# Side-chain changes in a nanobody against a Flavobacteriaceae ribosome-associated protein

A proline, set between an alanine and a glycine in a loop, is the most distinctive residue of this site on the Sigma-54 modulation protein-like ribosome-associated protein from Flavobacteriaceae. The binder is a nanobody of 121 residues. All structures here are computational predictions, and all outcomes are calculated from their interfaces rather than measured.

Target sequence: METIFEFVNIDKSENLEAFTQKKLNKLETKYDWIVRANIFFKRDENKKPNGYITEVRLSAPGPEIFAQSDENSFEASIAETTRDLDRQCEKRKAKMSTH

Starting nanobody: QVQLVESGGRLVQTGGSLRLSCAASGDTSNVYYMGWFRQAPGKEREFVAAIRWDSGSTYYADSVAGRFTISRDNAKNTVALQMNSLKPEDTAIYYCAALSLSSSGYSETYWGQGTQVTVSS

Folding the sequences together gives this model.
């Protein structure tokens, strides 16, 4: 799975990328038909103590799979967003035929 | 842009067979997947089958595995869905789909207009 990170008007964080990459690697193990993830990190200071927004878009067969969460830390919003992606991917279920 | 045209949908009896075809035209150079989705009345559009254009790897929904076979003809830019052992539950509009990925990171899913498959008791 190709991953593309964007930090929207906030400083780049290698720790957030690594944390997110670990979560997405687990998804790819379960759903090997995902080809790309686009990840956006946003901060909305008007929403304290929340406003740590993680958005992920998955490129896969059929419609784009989209999830977004707004939590009181990026780690929390990453975790919630990836749980939502997992729920959506499960509904889309695809099995690779043996050949 | 990619244009998709489906064909082959019709009325068949339970236990029968049917072959759907989908022709792709336009800019197909960046197509990574082609496949089939279906939508029954009052239900969400659901995945049926897909084929990876570069490798030929195939993917099937659990509900159709072993009954349906997706195949491709690269020379004609076509994908086919062979449907065997049809059940009333397979009744739906079947949509061809293509996933295109650009080098700039943009992705797009193209859809056909759909073809009706009806399986009678």
């Amino acid at each position: 799975m190709e991953t593309i990170f964007e930090f929207v008007n906030i400083d780049k964080s290698e720790n957030l990328e690594a944390f997110t990459q670990k979560k997405l690697n687990k998804l790819e193990t379960k759903y090997d038909w995902i080809v790309r993830a686009n990840i956006f990190f946003k901060r909305d200071e008007n929403k304290k103590p929340n406003g740590y927004i993680t958005e992920v878009r998955l490129s896969a067969p059929g419609p784009e799979i989209f999830a977004q969460s707004d939590e009181n830390s990026f780690e929390a919003s990453i975790a919630e967003t990836t749980r939502d992606l997992d729920r959506q991917c499960e509904k889309r279920k695809a099995k690779m035929s043996t050949h | 842009q990619v244009q998709l045209v489906e064909s082959g949908g019709r009325l068949v009896q339970t236990g029968g067979s049917l072959r759907l075809s989908c022709a792709a035209s336009g800019d197909t150079s960046n197509v990574y997947y082609m496949g089939w989705f279906r939508q029954a009345p009052g239900k969400e559009r659901e995945f049926v089958a897909a084929i990876r254009w570069d490798s030929g790897s195939t993917y099937y929904a659990d509900s159709v595995a072993g009954r349906f076979t997706i195949s491709r003809d690269n020379a004609k830019n076509t994908v086919a869905l062979q449907m065997n052992s049809l059940k009333p539950e397979d009744t739906a509009i079947y949509y061809c789909a293509a996933l295109s990925l650009s080098s700039s990171g943009y992705s797009e899913t193209y859809w056909g207009q759909g073809t009706q498959v009806t399986v009678s008791s």

Residues are numbered sequentially along each chain, without an antibody numbering scheme. Initially, the binder's Tyr33, Phe37 and Ala50 surround that proline, target Pro61, while its third complementarity-determining region (CDR3) reaches target Arg36 and Ser59. Each candidate is a changed nanobody, compared with its parent, the best design so far.

## p.Ala50Leu

With p.Ala50Leu in CDR2, the binder is predicted to underperform the parent. The alanine's methyl group rests against target Pro61, whereas the leucine candidate yields no reliable bound structure. A larger, branched side chain probably lacks room here.

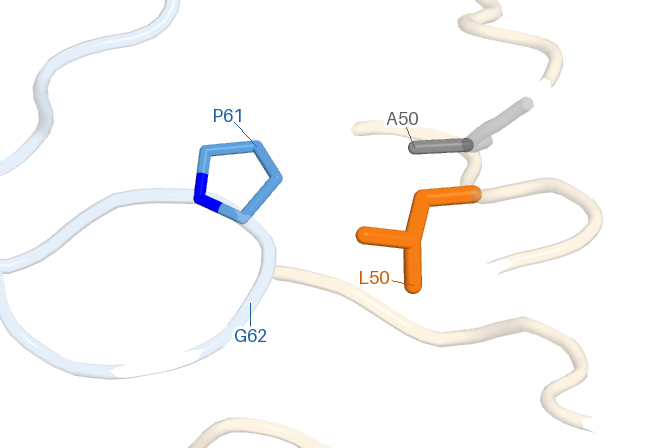
The p.Ala50Leu change beside target Pro61 and Gly62, with the old side chain gray, the new one orange and target residues blue. Throughout, dashed lines are the polar contacts of just the one model drawn; the discussion ignores those that don't recur across predictions.

## p.Thr58Ile

Against the parent, p.Thr58Ile is predicted to leave binding about the same. This CDR2 threonine only grazes target Ser97 and His99, and isoleucine brushes these and Thr98. So peripheral a position apparently gains little from a more hydrophobic side chain.

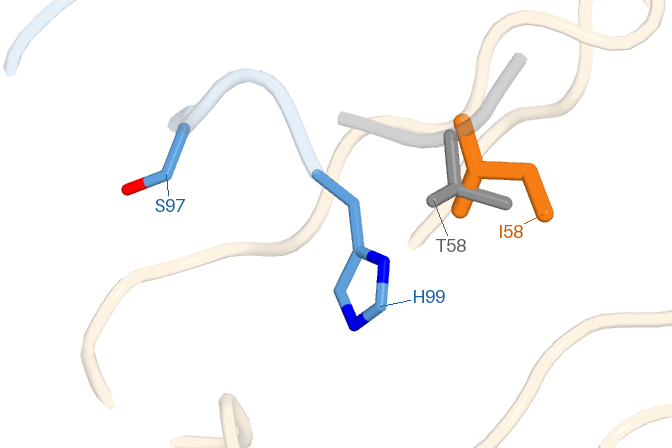
The p.Thr58Ile change with target Ser97 and His99.

## p.Leu99Thr

After p.Leu99Thr, the modelled interaction is essentially undisturbed. The CDR3 leucine lies against target Ala60, while threonine hydrogen-bonds to the backbone of target Gly62, and binder Tyr33 picks up Ala60. Losses elsewhere, including the hydrogen bond from binder Ser107 to target Ser59, may cancel these gains.

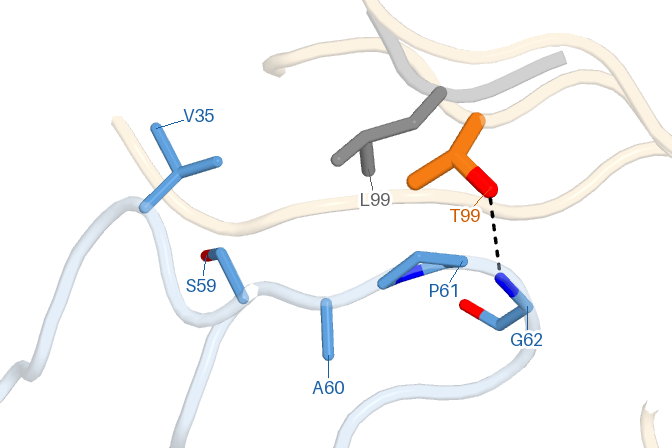
The p.Leu99Thr change with target Val35 and Ser59 to Gly62.

## p.Tyr33Asn

With p.Tyr33Asn in CDR1, the binder falls far below the parent in prediction. The tyrosine packs against target Val35 and Pro61, and with asparagine no dependable complex emerges. A short, polar amide is presumably unable to cover these nonpolar side chains.

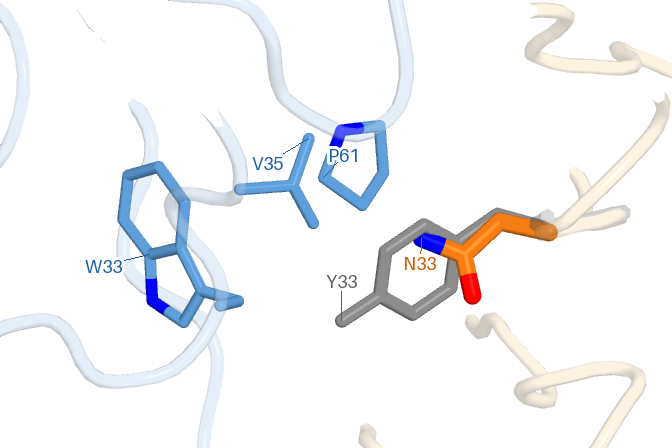
The p.Tyr33Asn candidate laid onto the parent's pose, with target Trp33, Val35 and Pro61.

## p.Tyr33Phe

The p.Tyr33Phe change is predicted to make a poorer binder. Phenylalanine keeps the ring that meets target Val35 and Pro61, yet its placement on the target is uncertain. The smaller penalty than with asparagine suggests that the ring helps and the hydroxyl also matters, although the parent's contacts do not show why.

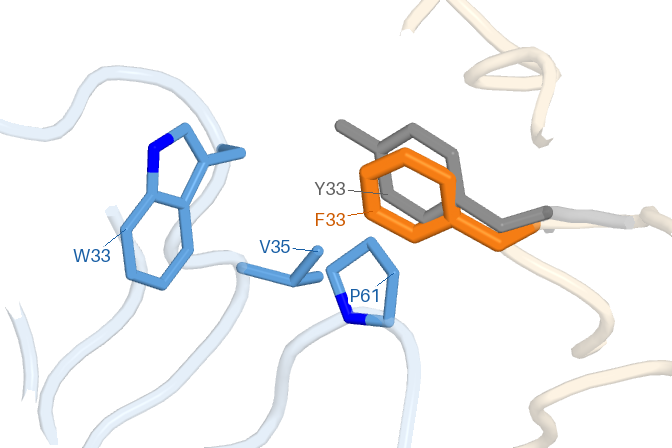
The p.Tyr33Phe change with target Trp33, Val35 and Pro61.

## p.Leu101Arg

Following p.Leu101Arg, the computed interaction is much as before. The CDR3 leucine touches target Val35 and Arg36. Arginine keeps the latter contact and forms a salt bridge with target Glu2, but brings its positive charge close to that of Arg36. Binder Tyr32 and Arg52 gain hydrogen bonds while Phe37 and Tyr59 lose packing, so the effects seem to balance.

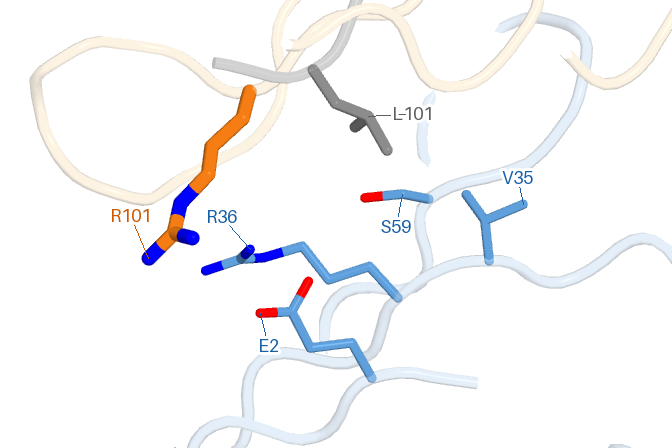
The p.Leu101Arg change with target Glu2, Val35, Arg36 and Ser59.

## p.Tyr106Pro

With p.Tyr106Pro in place, the binder is predicted to outperform the parent. The CDR3 tyrosine scarcely reaches target Arg36, whereas proline packs against target Asn38 and Arg57. Binder Ser103, Ser104 and Ser107 gain backbone hydrogen bonds to target Arg36, Asn38 and Ser59, respectively, although binder Phe37 leaves target Pro63. Proline restricts backbone rotation and may hold CDR3 in a shape that suits these strands. This candidate becomes the parent.

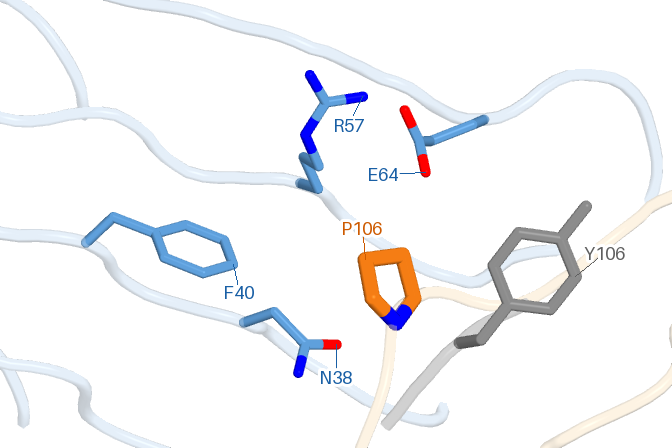
The p.Tyr106Pro change, with the old binder laid onto the new pose, beside target Asn38, Phe40, Arg57 and Glu64.

## p.Tyr59Trp

Relative to the parent, p.Tyr59Trp leaves predicted binding about level. The CDR2 tyrosine lies against target Trp33 and Met96. Tryptophan keeps both, reaches target Lys95 and hydrogen-bonds to target Asp32. The larger ring fits, but its added contacts bring no clear benefit.

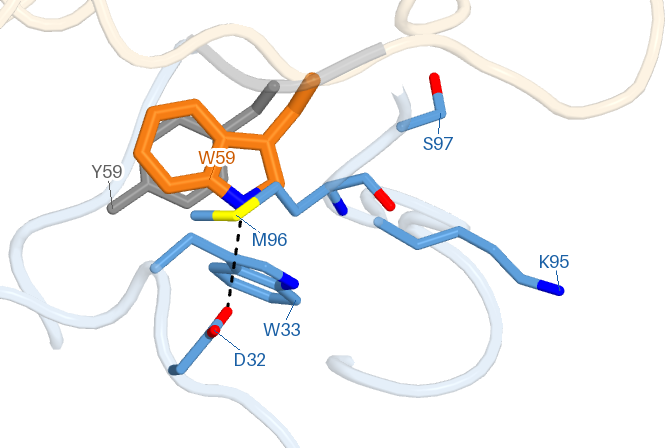
The p.Tyr59Trp change with target Asp32, Trp33, Lys95, Met96 and Ser97.

## p.Tyr59Met

Under p.Tyr59Met, the modelled interaction holds roughly steady. Methionine preserves the tyrosine's packing with target Trp33 and Met96 and adds target Pro61. Together with tryptophan, it suggests that a sizeable hydrophobic side chain suffices, aromatic or not.

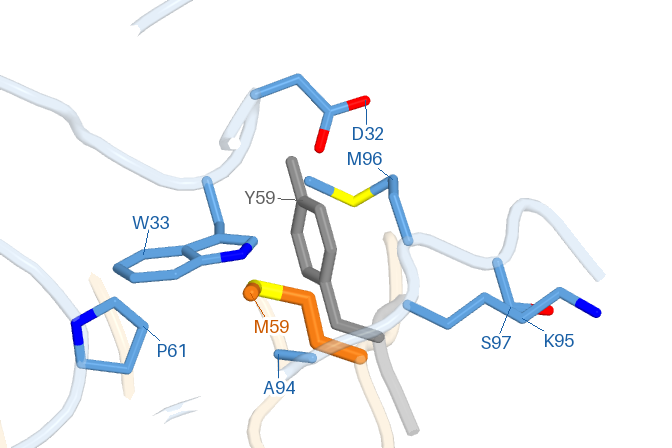
The p.Tyr59Met change with nearby target residues, including Trp33, Pro61 and Met96.

## p.Tyr33Arg

Carrying p.Tyr33Arg, the binder is expected to underperform the parent by a wide margin. The tyrosine's packing against target Val35 and Pro61 gives way to a complex that cannot be modelled with confidence. Arginine is long enough, but its flexible, charged side chain probably suits this nonpolar patch badly.

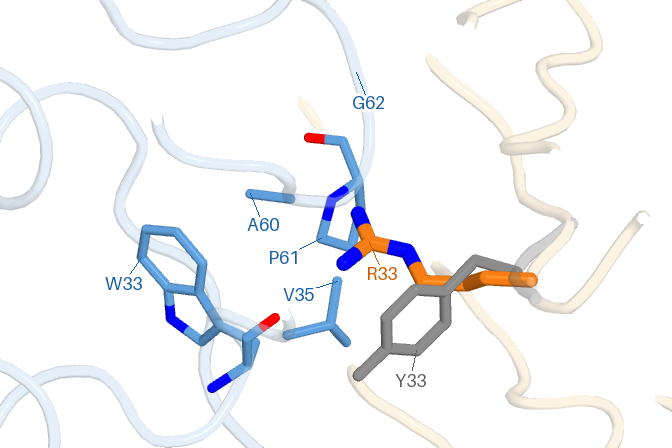
The p.Tyr33Arg candidate laid onto the parent's pose, with target Trp33, Val35 and Ala60 to Gly62.

## p.Tyr33Asn

Against the parent that now carries Pro106, p.Tyr33Asn is again predicted to give a far poorer binder. No trustworthy bound arrangement emerges. The altered CDR3 evidently cannot compensate for removing the ring from target Val35 and Pro61.

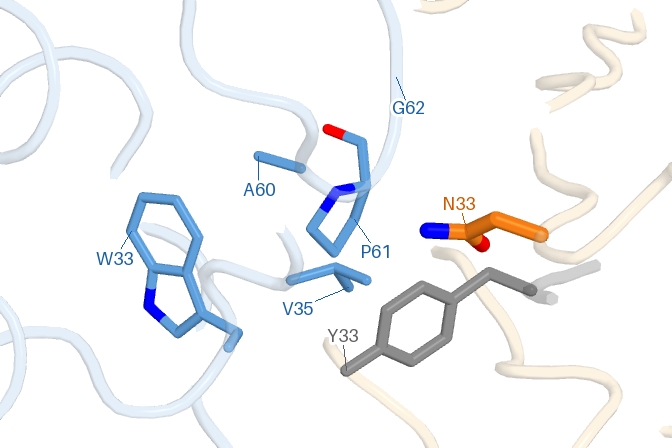
The p.Tyr33Asn change with target Trp33, Val35 and Ala60 to Gly62.

## p.Leu99Gln

Owing to p.Leu99Gln, the predicted interaction is weakened. Where leucine packs against target Ala60, glutamine hydrogen-bonds to the backbone of target Ala60 and Gly62 and touches Pro61 and Gly62. Binder Tyr32, Tyr33 and Arg52 also gain contacts. However, binder Ala50 leaves target Pro61, and Ser103 and Ser104 lose their backbone hydrogen bonds to target Arg36 and Asn38. In this parent, the local gain appears to cost more elsewhere.

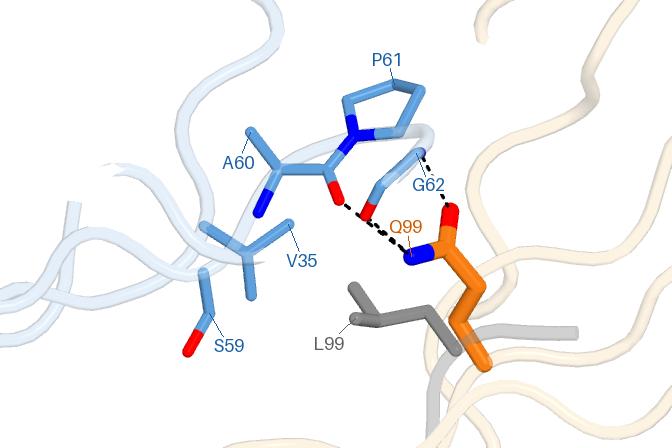
The p.Leu99Gln change with target Val35 and Ser59 to Gly62.

## p.Leu101Trp

With p.Leu101Trp, the binder is computed to fall well short of the parent. Leucine fits against target Val35 and Arg36, but the tryptophan candidate has no convincing bound structure. Since flexible arginine is tolerated in the starting design, the difficulty may be the broad, rigid indole ring.

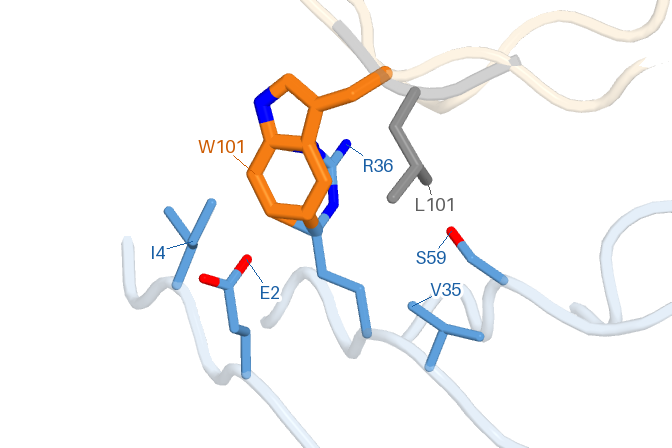
The p.Leu101Trp change with target Glu2, Ile4, Val35, Arg36 and Ser59.

## p.Tyr32Glu

Compared with the parent, p.Tyr32Glu leaves predicted binding essentially unchanged. This CDR1 tyrosine touches target Val35, whereas glutamate makes no persistent contact. Unlike that of neighbouring binder Tyr33, its packing seems dispensable in this parent.

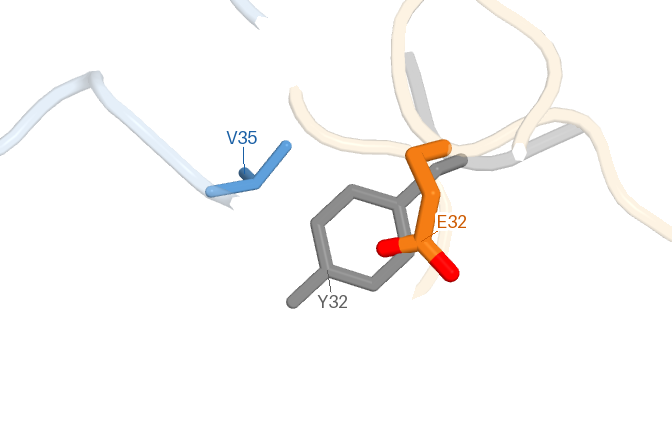
The p.Tyr32Glu change with target Val35.

## p.Glu108Tyr

Through p.Glu108Tyr, the modelled interaction is reinforced. The CDR3 glutamate has no lasting contact with the target. Tyrosine packs against target Pro61 and Gly62 and hydrogen-bonds to the Pro61 backbone. In the binder's framework, Phe47 joins it on these residues and Phe37 regains target Pro63.

Binder Leu99 shifts from target Ala60 to Ser59, and binder Ser104 and Gly105 lose backbone hydrogen bonds. Fuller enclosure of the target loop probably outweighs these losses, since aromatic rings pack well against proline and the exposed backbone of glycine. The change is carried forward alongside Pro106.

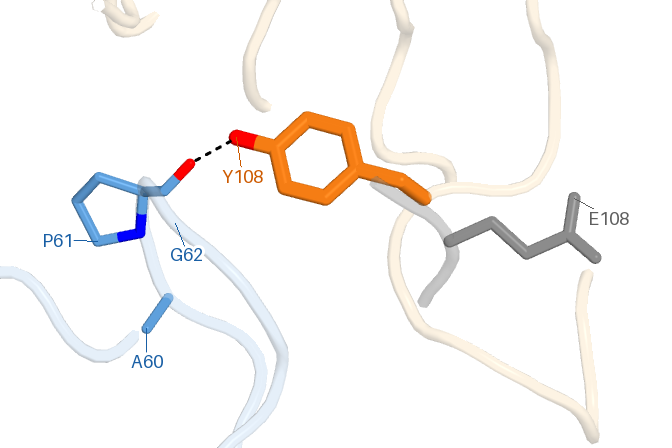
The p.Glu108Tyr change with target Ala60, Pro61 and Gly62.

## p.Leu99Gln

Introduced into the parent bearing Tyr108, p.Leu99Gln is predicted to outperform it by a large margin. Leucine's packing against target Ser59 is exchanged for a hydrogen bond to the backbone of target Ala60. Binder Tyr32 now contacts target Ser59, Arg52 contacts target Val35, and Ser104 gains a backbone hydrogen bond to target Arg36.

The same change is unfavorable in the previous parent, which differs only at binder position 108. Tyr108 may seat the target loop so that glutamine reaches its backbone without disrupting other contacts. This candidate becomes the parent.

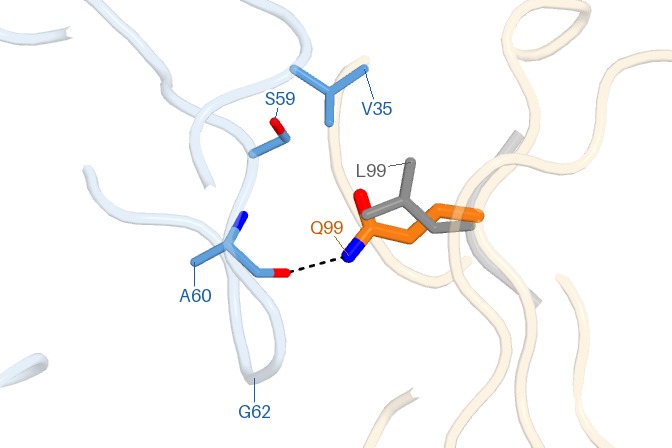
The p.Leu99Gln change with target Val35, Ser59, Ala60 and Gly62.

## p.Pro106Asn

Against the parent, p.Pro106Asn is expected to leave a much poorer binder. Proline now packs against target Arg36, Arg57, Leu58 and Ser59. Asparagine retains much of this and hydrogen-bonds to target Arg36, Asn38, Arg57 and Glu64. However, binder Ser104 loses its backbone bonds to target Arg36 and Asn38, and binder Ser107 leaves target Glu64. As proline also surpasses tyrosine here, its constraint on the loop plausibly matters more than added polar contacts.

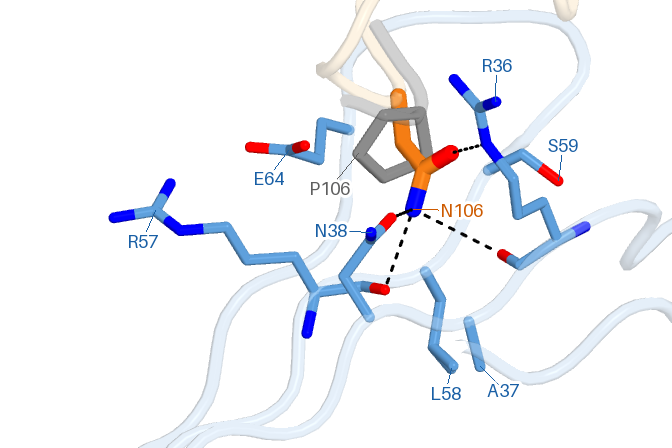
The p.Pro106Asn change with target Arg36 to Asn38, Arg57 to Ser59 and Glu64.

## p.Tyr33Pro

Because of p.Tyr33Pro, the predicted interaction is severely undermined. In this parent, the tyrosine covers target Val35, Ala60 and Pro61 and hydrogen-bonds to the backbone of target Trp33. The proline candidate cannot be placed reliably. Proline lacks both the reach and the hydroxyl, and may also distort CDR1.

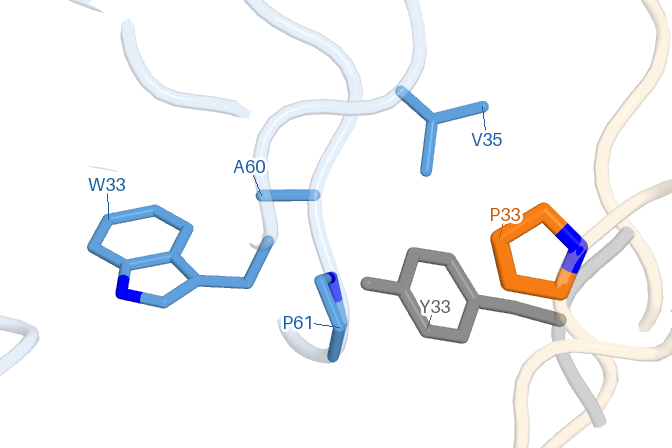
The p.Tyr33Pro change with target Trp33, Val35, Ala60 and Pro61.

## The design carrying p.Leu99Gln + p.Tyr106Pro + p.Glu108Tyr

The best design overall combines these CDR3 changes. It is predicted to bind far better than the starting nanobody, and its interface is modelled with confidence.

Final sequence: QVQLVESGGRLVQTGGSLRLSCAASGDTSNVYYMGWFRQAPGKEREFVAAIRWDSGSTYYADSVAGRFTISRDNAKNTVALQMNSLKPEDTAIYYCAAQSLSSSGPSYTYWGQGTQVTVSS

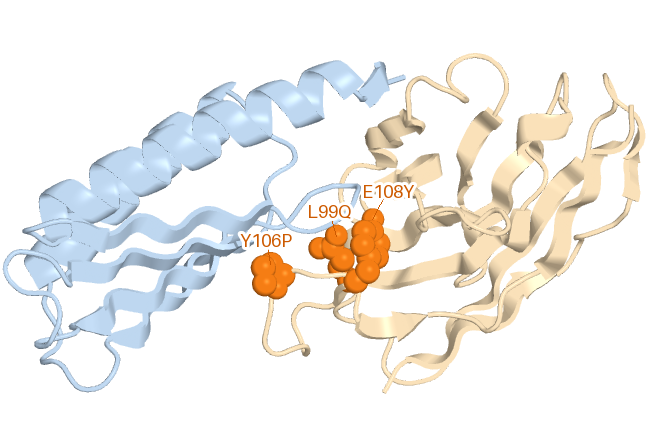
The whole final complex, with the target pale blue, the binder pale orange and side chains that differ from the start as orange spheres.

## What the target wants from a binder

The predictions favor enclosing the target's Ala60 to Pro63 loop with aromatic side chains and hydrogen bonds to its backbone. Binder Tyr33 and Tyr108 supply both, supported by Phe37, Phe47 and a small alanine at position 50. Glutamine at binder position 99 is favored when Tyr108 is present. Along the target strands bearing Arg36, Asn38 and Arg57, the preference is for proline at binder position 106, with the preceding CDR3 backbone hydrogen-bonded to the target.

Binder position 59 accepts tyrosine, tryptophan or methionine against target Trp33 and Met96, and binder positions 32 and 58 tolerate the changes tried. The predictions disfavor every tested replacement of binder Tyr33, even phenylalanine, along with leucine at 50, tryptophan at 101 and asparagine at 106. They also argue against adding hydrogen bonds at the expense of those the CDR3 backbone already makes.